Designing a minibinder against a putative phage associated protein from Plesiomonas shigelloides

Target sequence: MSFQAMAEAVKAPLAGSNKLVLIMMAHCADDVGLCSVSQVSLSEVTGLSEKTIRSIISRLKKTGYLSVAKVGHSGKPTVYQLHLKQNTGSEEV

Starting binder: SSLFGSKNPAEIILEIGSPLVKVLAEETGDPKKVEKLEKKVNELAEEAEKSKKSKGEILEDFVKLLEEAFNQ

Predicted complex (target, then binder):
Amino acid sequence: MSFQAMAEAVKAPLAGSNKLVLIMMAHCADDVGLCSVSQVSLSEVTGLSEKTIRSIISRLKKTGYLSVAKVGHSGKPTVYQLHLKQNTGSEEV
Amino acid sequence: SSLFGSKNPAEIILEIGSPLVKVLAEETGDPKKVEKLEKKVNELAEEAEKSKKSKGEILEDFVKLLEEAFNQ
């Protein structure tokens, strides 16, 4: 878990539910930014539908806050790489 | 992971809030901001235990207090 990644998620220019999900994923991430959290678990904790969670994750991918490290399948969630530990706002991937 | 699936909102608030209080303390030169965030995190966790608010409403309030602390 990277505390700096969590703080960067809080600072991200995102609206409430999107920011909440990103913060939760940052909390679940390991020290290199890999996060293996299920969309079902995110849905349960937030009270948002799984469809909404899927849309949020898709948006976070599109805007560069995460990418897929390993595609999930039945019984195993997708592993995401978070892109939050950088302290420079001008750096691009 | 399934860790969030078994936790109530108060546990989530404290689990996420504690690391963020520490980060704020490292990033800011204003100890009043740190004390205020820590107090509000604890108050919201207590509210979550007693509140009739939904899980989503509590956590939305939580995001707002974090934004206030880090975006000031």

All structures and binding changes described here are computational predictions, not experimental observations.

1. What does F4Q/E26N do to the starting binder, which serves as the reference? It is expected to hurt badly, and the reference stays. The binder's loop residue Phe4 lies against target Met24, Cys28, Val37 and Val45, whereas Glu26 in helix 1 only grazes the target. The mutant cannot be placed reliably. Putting polar glutamine on that hydrophobic patch is the likelier cause, though the mutations are not tested separately.

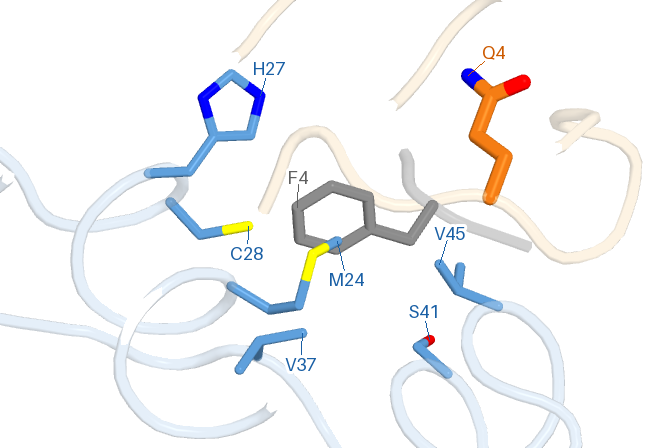
F4Q beside target Met24, Cys28, Val37 and Val45, with the old side chain gray, the new one orange and target residues blue. These views use one predicted model apiece and draw its polar contacts as dashes; the text goes by what most predictions agree on, which may be fewer bonds.

2. How does E67K/F70Y/N71G, around the end of helix 3, fare? It scores far below the reference and is dropped. Lys67 forfeits the salt bridge to target Lys19 and brings like charges together. Tyr70 keeps target Val10 and Lys11 but loses Ala7, while Gly71 gives up only faint contacts. Both the charge reversal and the added hydroxyl could contribute.

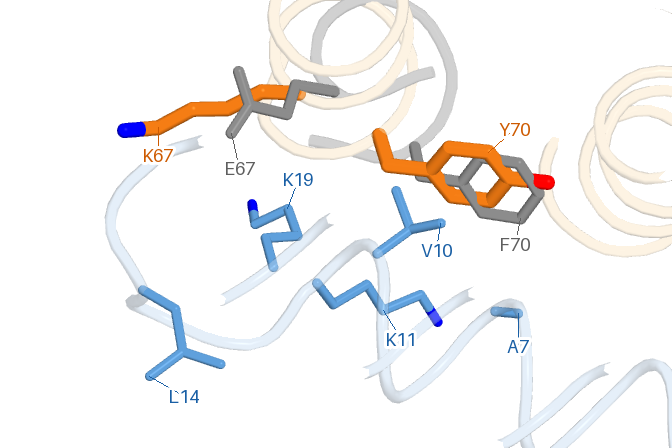
F70Y and E67K with target Ala7, Val10, Lys11 and Lys19.

3. What follows from S1M/V23I/L66A? This variant is expected to be a weaker binder and is set aside. In helix 1, Ile23 adds target Met6 to its contacts with Phe3 and Ala7, but binder Ile16 loses Met6. In helix 3, the short Ala66 hardly reaches target Val10, which leucine covered. The binder's first residue has little contact either way, so crowding at 23 or thinner packing at 66 seems more relevant.

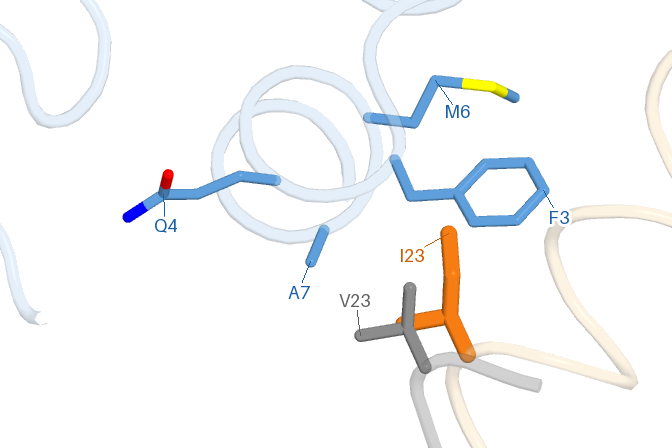
V23I with target Phe3, Gln4, Met6 and Ala7.

4. What happens with F70Q alone? It is predicted to diminish binding sharply, so Phe70 stays. Glutamine still meets target Val10 and Lys11 but loses Ala7. Binder Leu24 picks up target Ala7 and Val10, while binder Val23 leaves target Phe3. This single mutation isolates the importance of Phe70, whose broad nonpolar ring probably covers the target helix better than a flexible amide can.

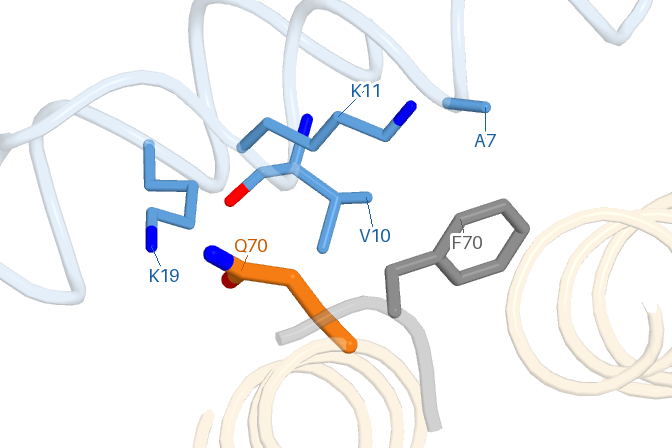
F70Q near target Ala7, Val10 and Lys11.

5. Does I16Y/L66F help or hurt? The pair is expected to hurt greatly and is not kept. In helix 1, Tyr16 retains target Met6 and His27 and adds Met24, while Phe66, despite its size, only brushes target Val10. The rings may fit poorly where branched aliphatic side chains sat, but neither can be blamed alone.

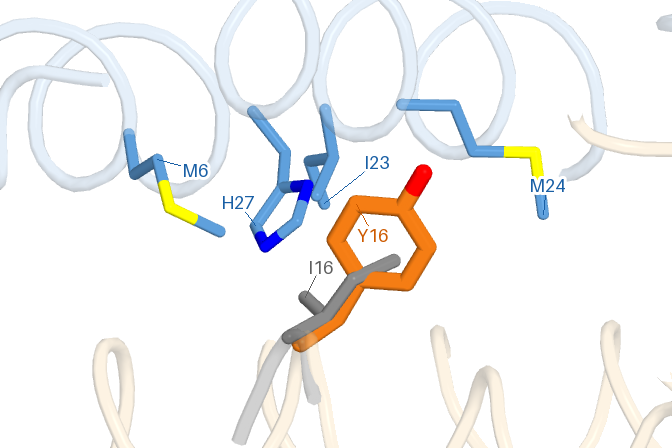
I16Y among target Met6, Ile23, Met24 and His27.

6. How does V23N compare with the reference? It scores about level, and the reference is unchanged. Asparagine keeps target Phe3 and loses Ala7, while binder Phe4 gains target His27. Position 23 apparently accepts a small polar side chain, so valine's contact with the target's Ala7 seems dispensable.

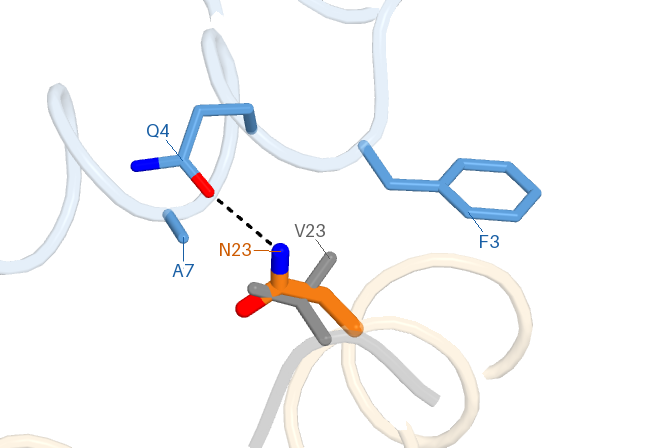
V23N beside target Phe3, Gln4 and Ala7.

7. What is the effect of G5P/P19S? Predicted binding hardly moves, and neither mutation is retained. Loop position 5 loses only a glancing contact with target Glu44. In helix 1, Ser19 holds target Met6 but gives up Phe3. New contacts from binder Leu3 to target Val37 and from binder Phe4 to target His27 may offset that loss.

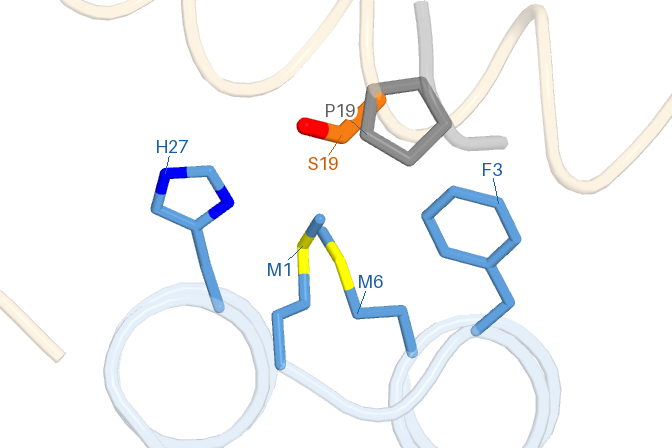
P19S with target Met1, Phe3, Met6 and His27.

8. What does L59V do in helix 3? It is predicted to diminish binding and is rejected. Leucine spans target Leu20 and Met24, whereas valine meets Leu20 and Thr46. Neighbors shift too, with binder Lys55 trading target Val45 for Gly47. A reasonable inference is that position 59 needs a longer side chain to fill this hydrophobic site.

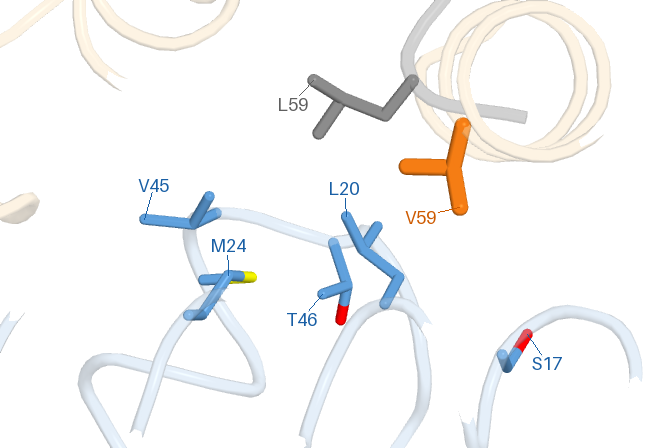
L59V among target Leu20, Met24, Val45 and Thr46.

9. Where does N71Y leave the design? It is expected to bind about as well as the reference, which stays. Asparagine in the binder's terminal loop only skims the target. Tyrosine rests on target Lys11 and forms hydrogen bonds with Lys19 and the backbone of Val10 and Ala12. These bring no clear benefit, perhaps because hydrogen bonds at an interface's edge largely replace ones to water.

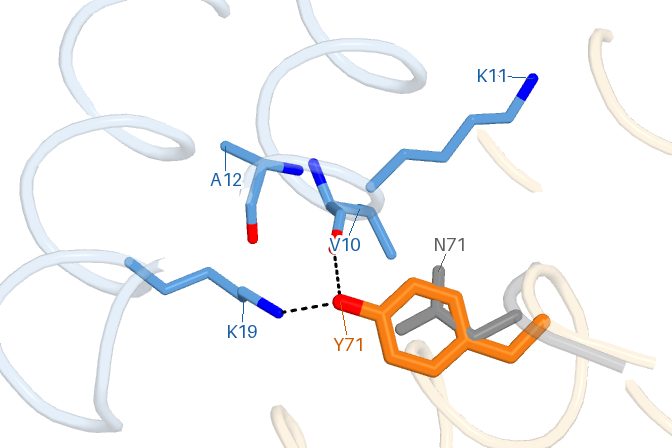
N71Y with target Val10, Lys11, Ala12 and Lys19.

10. How does P19V/V23L/L66A fare? It scores below the reference and is discarded. Val19 adds target Met1 and Leu23 adds target Met6, but binder Ile16 and Leu20 both lose Met6, and Ala66 again scarcely reaches target Val10. As in step 3, a larger residue at 23 accompanies a smaller one at 66, so their effects remain entangled.

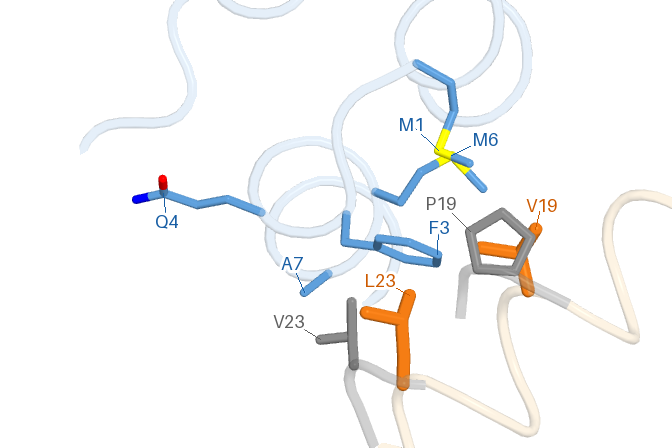
V23L and P19V near target Met1, Phe3, Met6 and Ala7.

11. What comes of S1T/G5K/E15T? Binding is predicted to stay much the same, and the reference stands. Thr1 only grazes target Cys28, Lys5 finds no lasting partner, and Thr15 in helix 1 leans on target His27 as glutamate did. The two loop positions look peripheral, and a negative charge at 15 appears unnecessary.

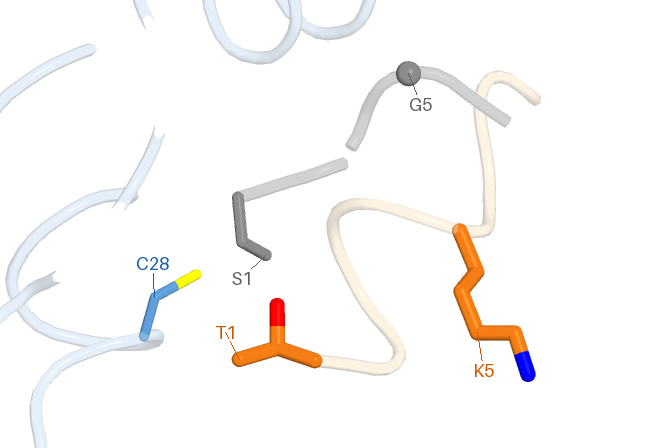
S1T and G5K with target Cys28, the old binder superimposed on the new pose.

12. What happens with P19T alone? It is expected to help, and this design becomes the reference. Thr19 keeps target Met6 and exchanges Phe3 for Met1 and His27. Binder Glu26 now meets target Phe3, and binder Ser2 forms a hydrogen bond with target Ser41, although binder Ile16, Lys55 and Leu66 each lose a contact. Replacing proline restores a backbone NH and may let helix 1 settle differently. The side chain could matter too, since serine and valine brought no gain in their combinations.

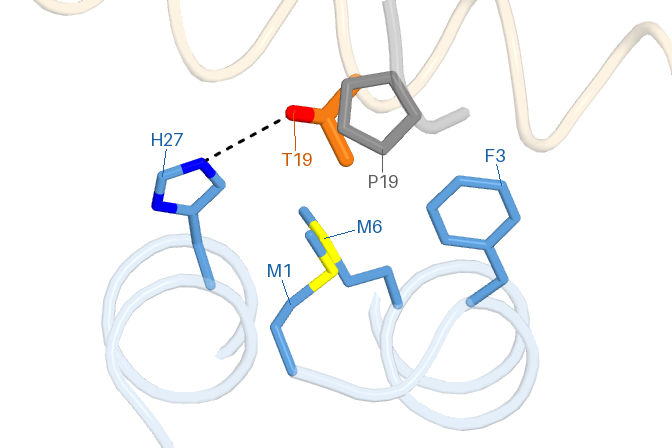
P19T beside target Met1, Phe3, Met6 and His27.

13. Does E26M/E67D help or hurt? It is expected to do neither and is not carried forward. Met26 lies against target Phe3 as glutamate did, and Asp67 preserves the salt bridge to target Lys19. Taken with step 2, this suggests that negative charge matters more than length at position 67.

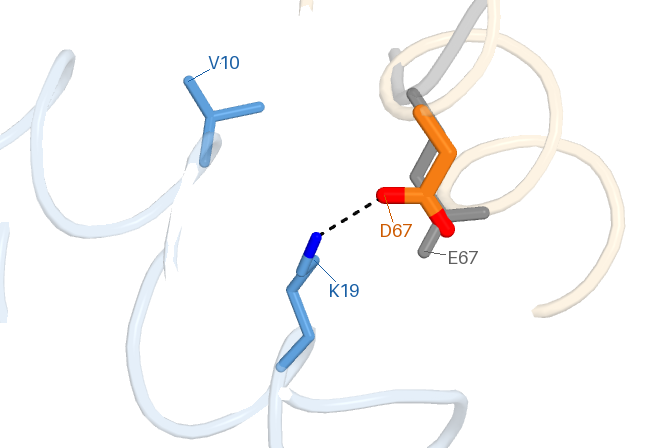
E67D with target Val10 and Lys19.

14. What does K22M/V23W/E26R do in helix 1? The result is expected to be a weaker binder, so the reference holds. Met22 keeps target Phe3, and Trp23 adds a hydrogen bond to target Gln4, but Arg26 slips almost clear of Phe3. Binder Glu27 also loses its salt bridge to target Lys11. Tryptophan's bulk may displace its neighbors, consistent with steps 3 and 10, although enlargement at 23 is not isolated in any of them.

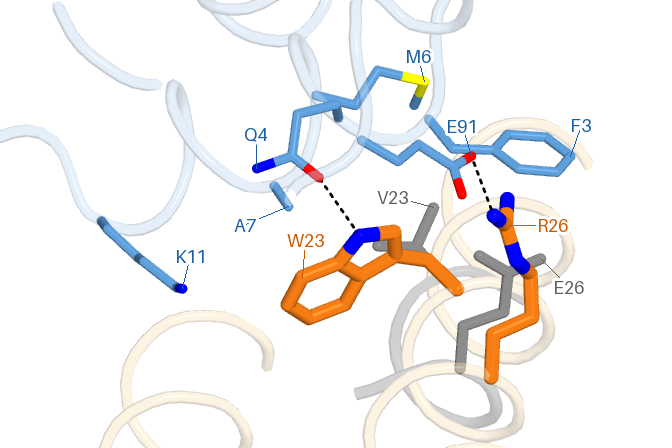
V23W and E26R with target Phe3, Gln4, Ala7, Lys11 and Glu91.

15. How does G5H/T19Q compare? It scores roughly even with the reference, which keeps Thr19. His5 has no stable target contact. Gln19 loses target Met1 but meets Phe3 and Met6 and forms a hydrogen bond with His27. Binder Ile12 and Ile16 gain packing while Leu20 and Glu26 lose some, so a longer polar residue at 19 seems to offer a comparable arrangement.

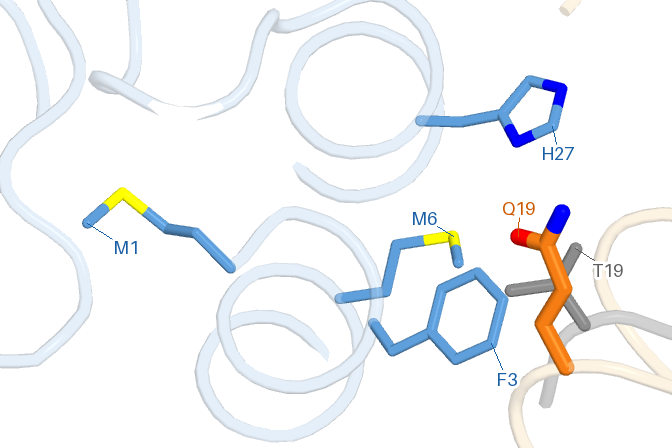
T19Q among target Met1, Phe3, Met6 and His27.

16. What is the effect of L3I/L20A/E26I? Little change in binding is predicted, and the reference remains. Ile3 keeps target Cys28 and Ile26 keeps target Phe3, but shortening binder Leu20 in helix 1 removes its contacts with target Met6 and Val10. The contacts do not explain why that loss is tolerated.

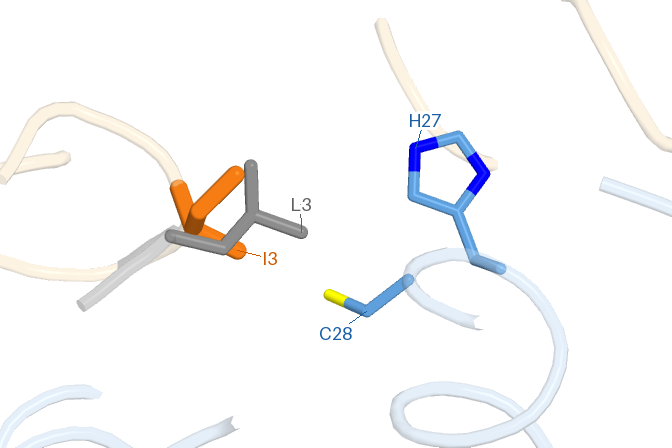
L3I beside target His27 and Cys28.

17. What follows from E15D/G56V? The pair is predicted to boost binding, and both mutations join the reference. Asp15 largely withdraws from target His27. In helix 3, where glycine only brushed target Thr46, Val56 makes a backbone-to-backbone hydrogen bond with it and nestles against target Leu48. Binder Lys55 gains target Gly47, and binder Glu60 forms a hydrogen bond with target Ser17. Closer engagement of helix 3 is a plausible cause, though neither mutation is tested alone.

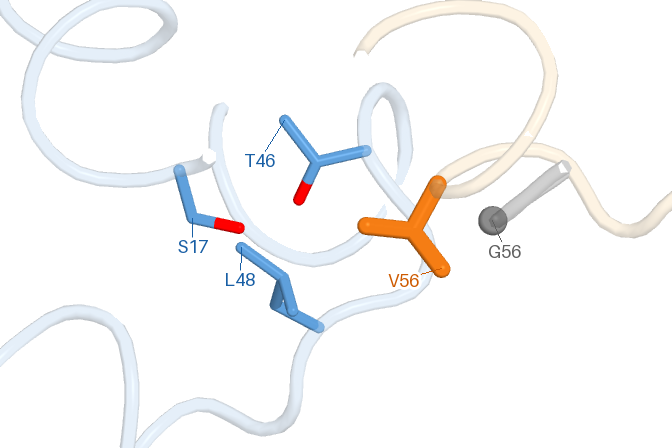
G56V with target Ser17, Thr46 and Leu48.

18. How does L3F/I12V/L59Y fare? It scores above the reference and replaces it. Tyr59 keeps target Leu20 and Thr46 and trades Val45 for Met24. Binder Phe3 leaves target Cys28, Val12 in helix 1 loosens from target Val45, and the contacts just gained by binder Val56 and Glu60 disappear. A large ring filling the site at 59 would agree with step 8, but the credit cannot be divided among the three mutations.

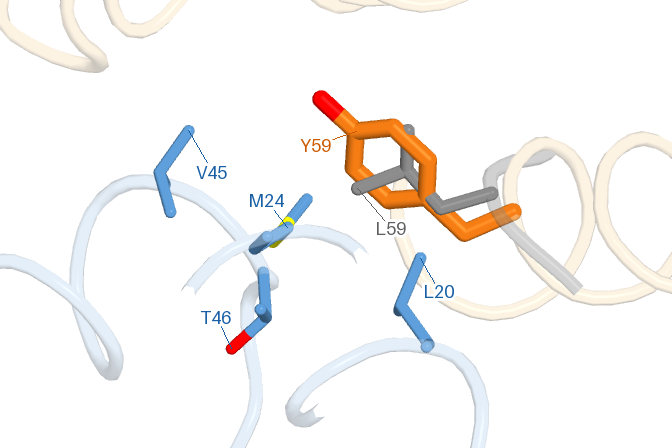
L59Y among target Leu20, Met24, Val45 and Thr46.

19. What comes of T19N/V63S/F70A? It is expected to be a much weaker binder and is dropped. Asn19 forms a hydrogen bond with target His27, but Ala70 retains only target Val10, losing Ala7 and Lys11. Ser63 in helix 3 leaves target Lys19 and Leu20 for Gly16, and binder Glu67 loses its salt bridge. Step 4 points to the missing ring as a likely cause, possibly compounded by the loss of nonpolar surface at 63.

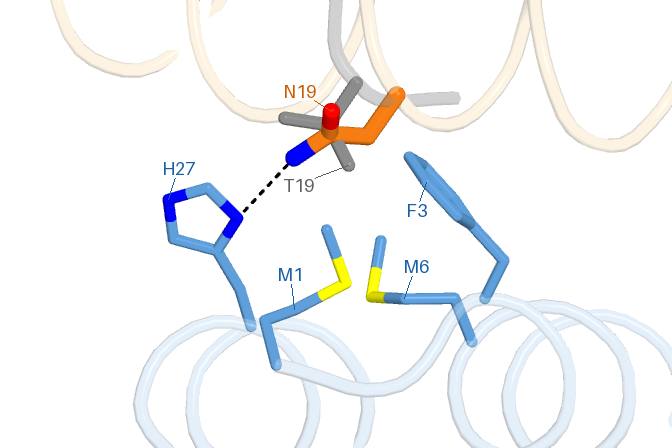
T19N near target Met1, Phe3, Met6 and His27.

The best design is the reference from step 18, which carries L3F/I12V/E15D/P19T/G56V/L59Y and is expected to be a far stronger binder than the start.

Final sequence: SSFFGSKNPAEVILDIGSTLVKVLAEETGDPKKVEKLEKKVNELAEEAEKSKKSKVEIYEDFVKLLEEAFNQ

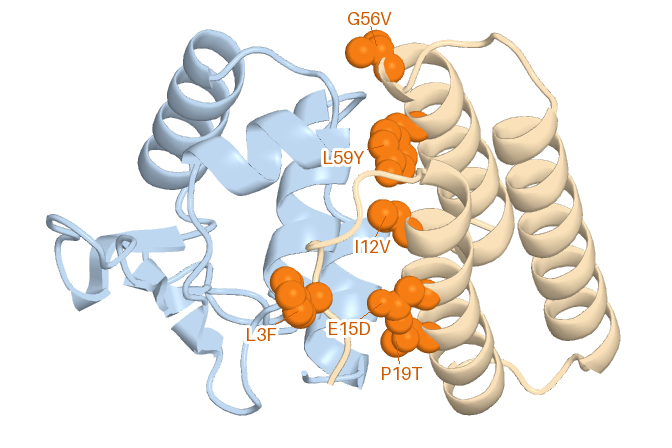
The final complex, with the target pale blue, the binder pale orange and side chains that differ from the start as orange spheres.

The predictions favor a mainly hydrophobic interface built around three aromatic binder residues: Phe70 on target Ala7, Val10 and Lys11; Phe4 on target Met24, Cys28 and Val45; and Tyr59 on target Leu20, Met24 and Thr46. The evidence is cleanest for Phe70. The favored design also keeps aliphatic Ile16 and Val63 and has valine at 56. Its acidic residues at 27 and 67 pair with target Lys11 and Lys19, and either acid appears to serve at 67. Near target His27, binder position 19 does better with threonine than proline, and glutamine looks comparable to threonine.

The predictions argue against glutamine at 70 and valine at 59. Less certainly, because other mutations came along, they disfavor alanine or tyrosine at 70, polar replacements at 4 and 63, positive charge at 67, extra bulk at 16 or 23, and alanine or phenylalanine at 66. Additional contacts alone, such as the hydrogen bonds from position 71, do not ensure stronger predicted binding.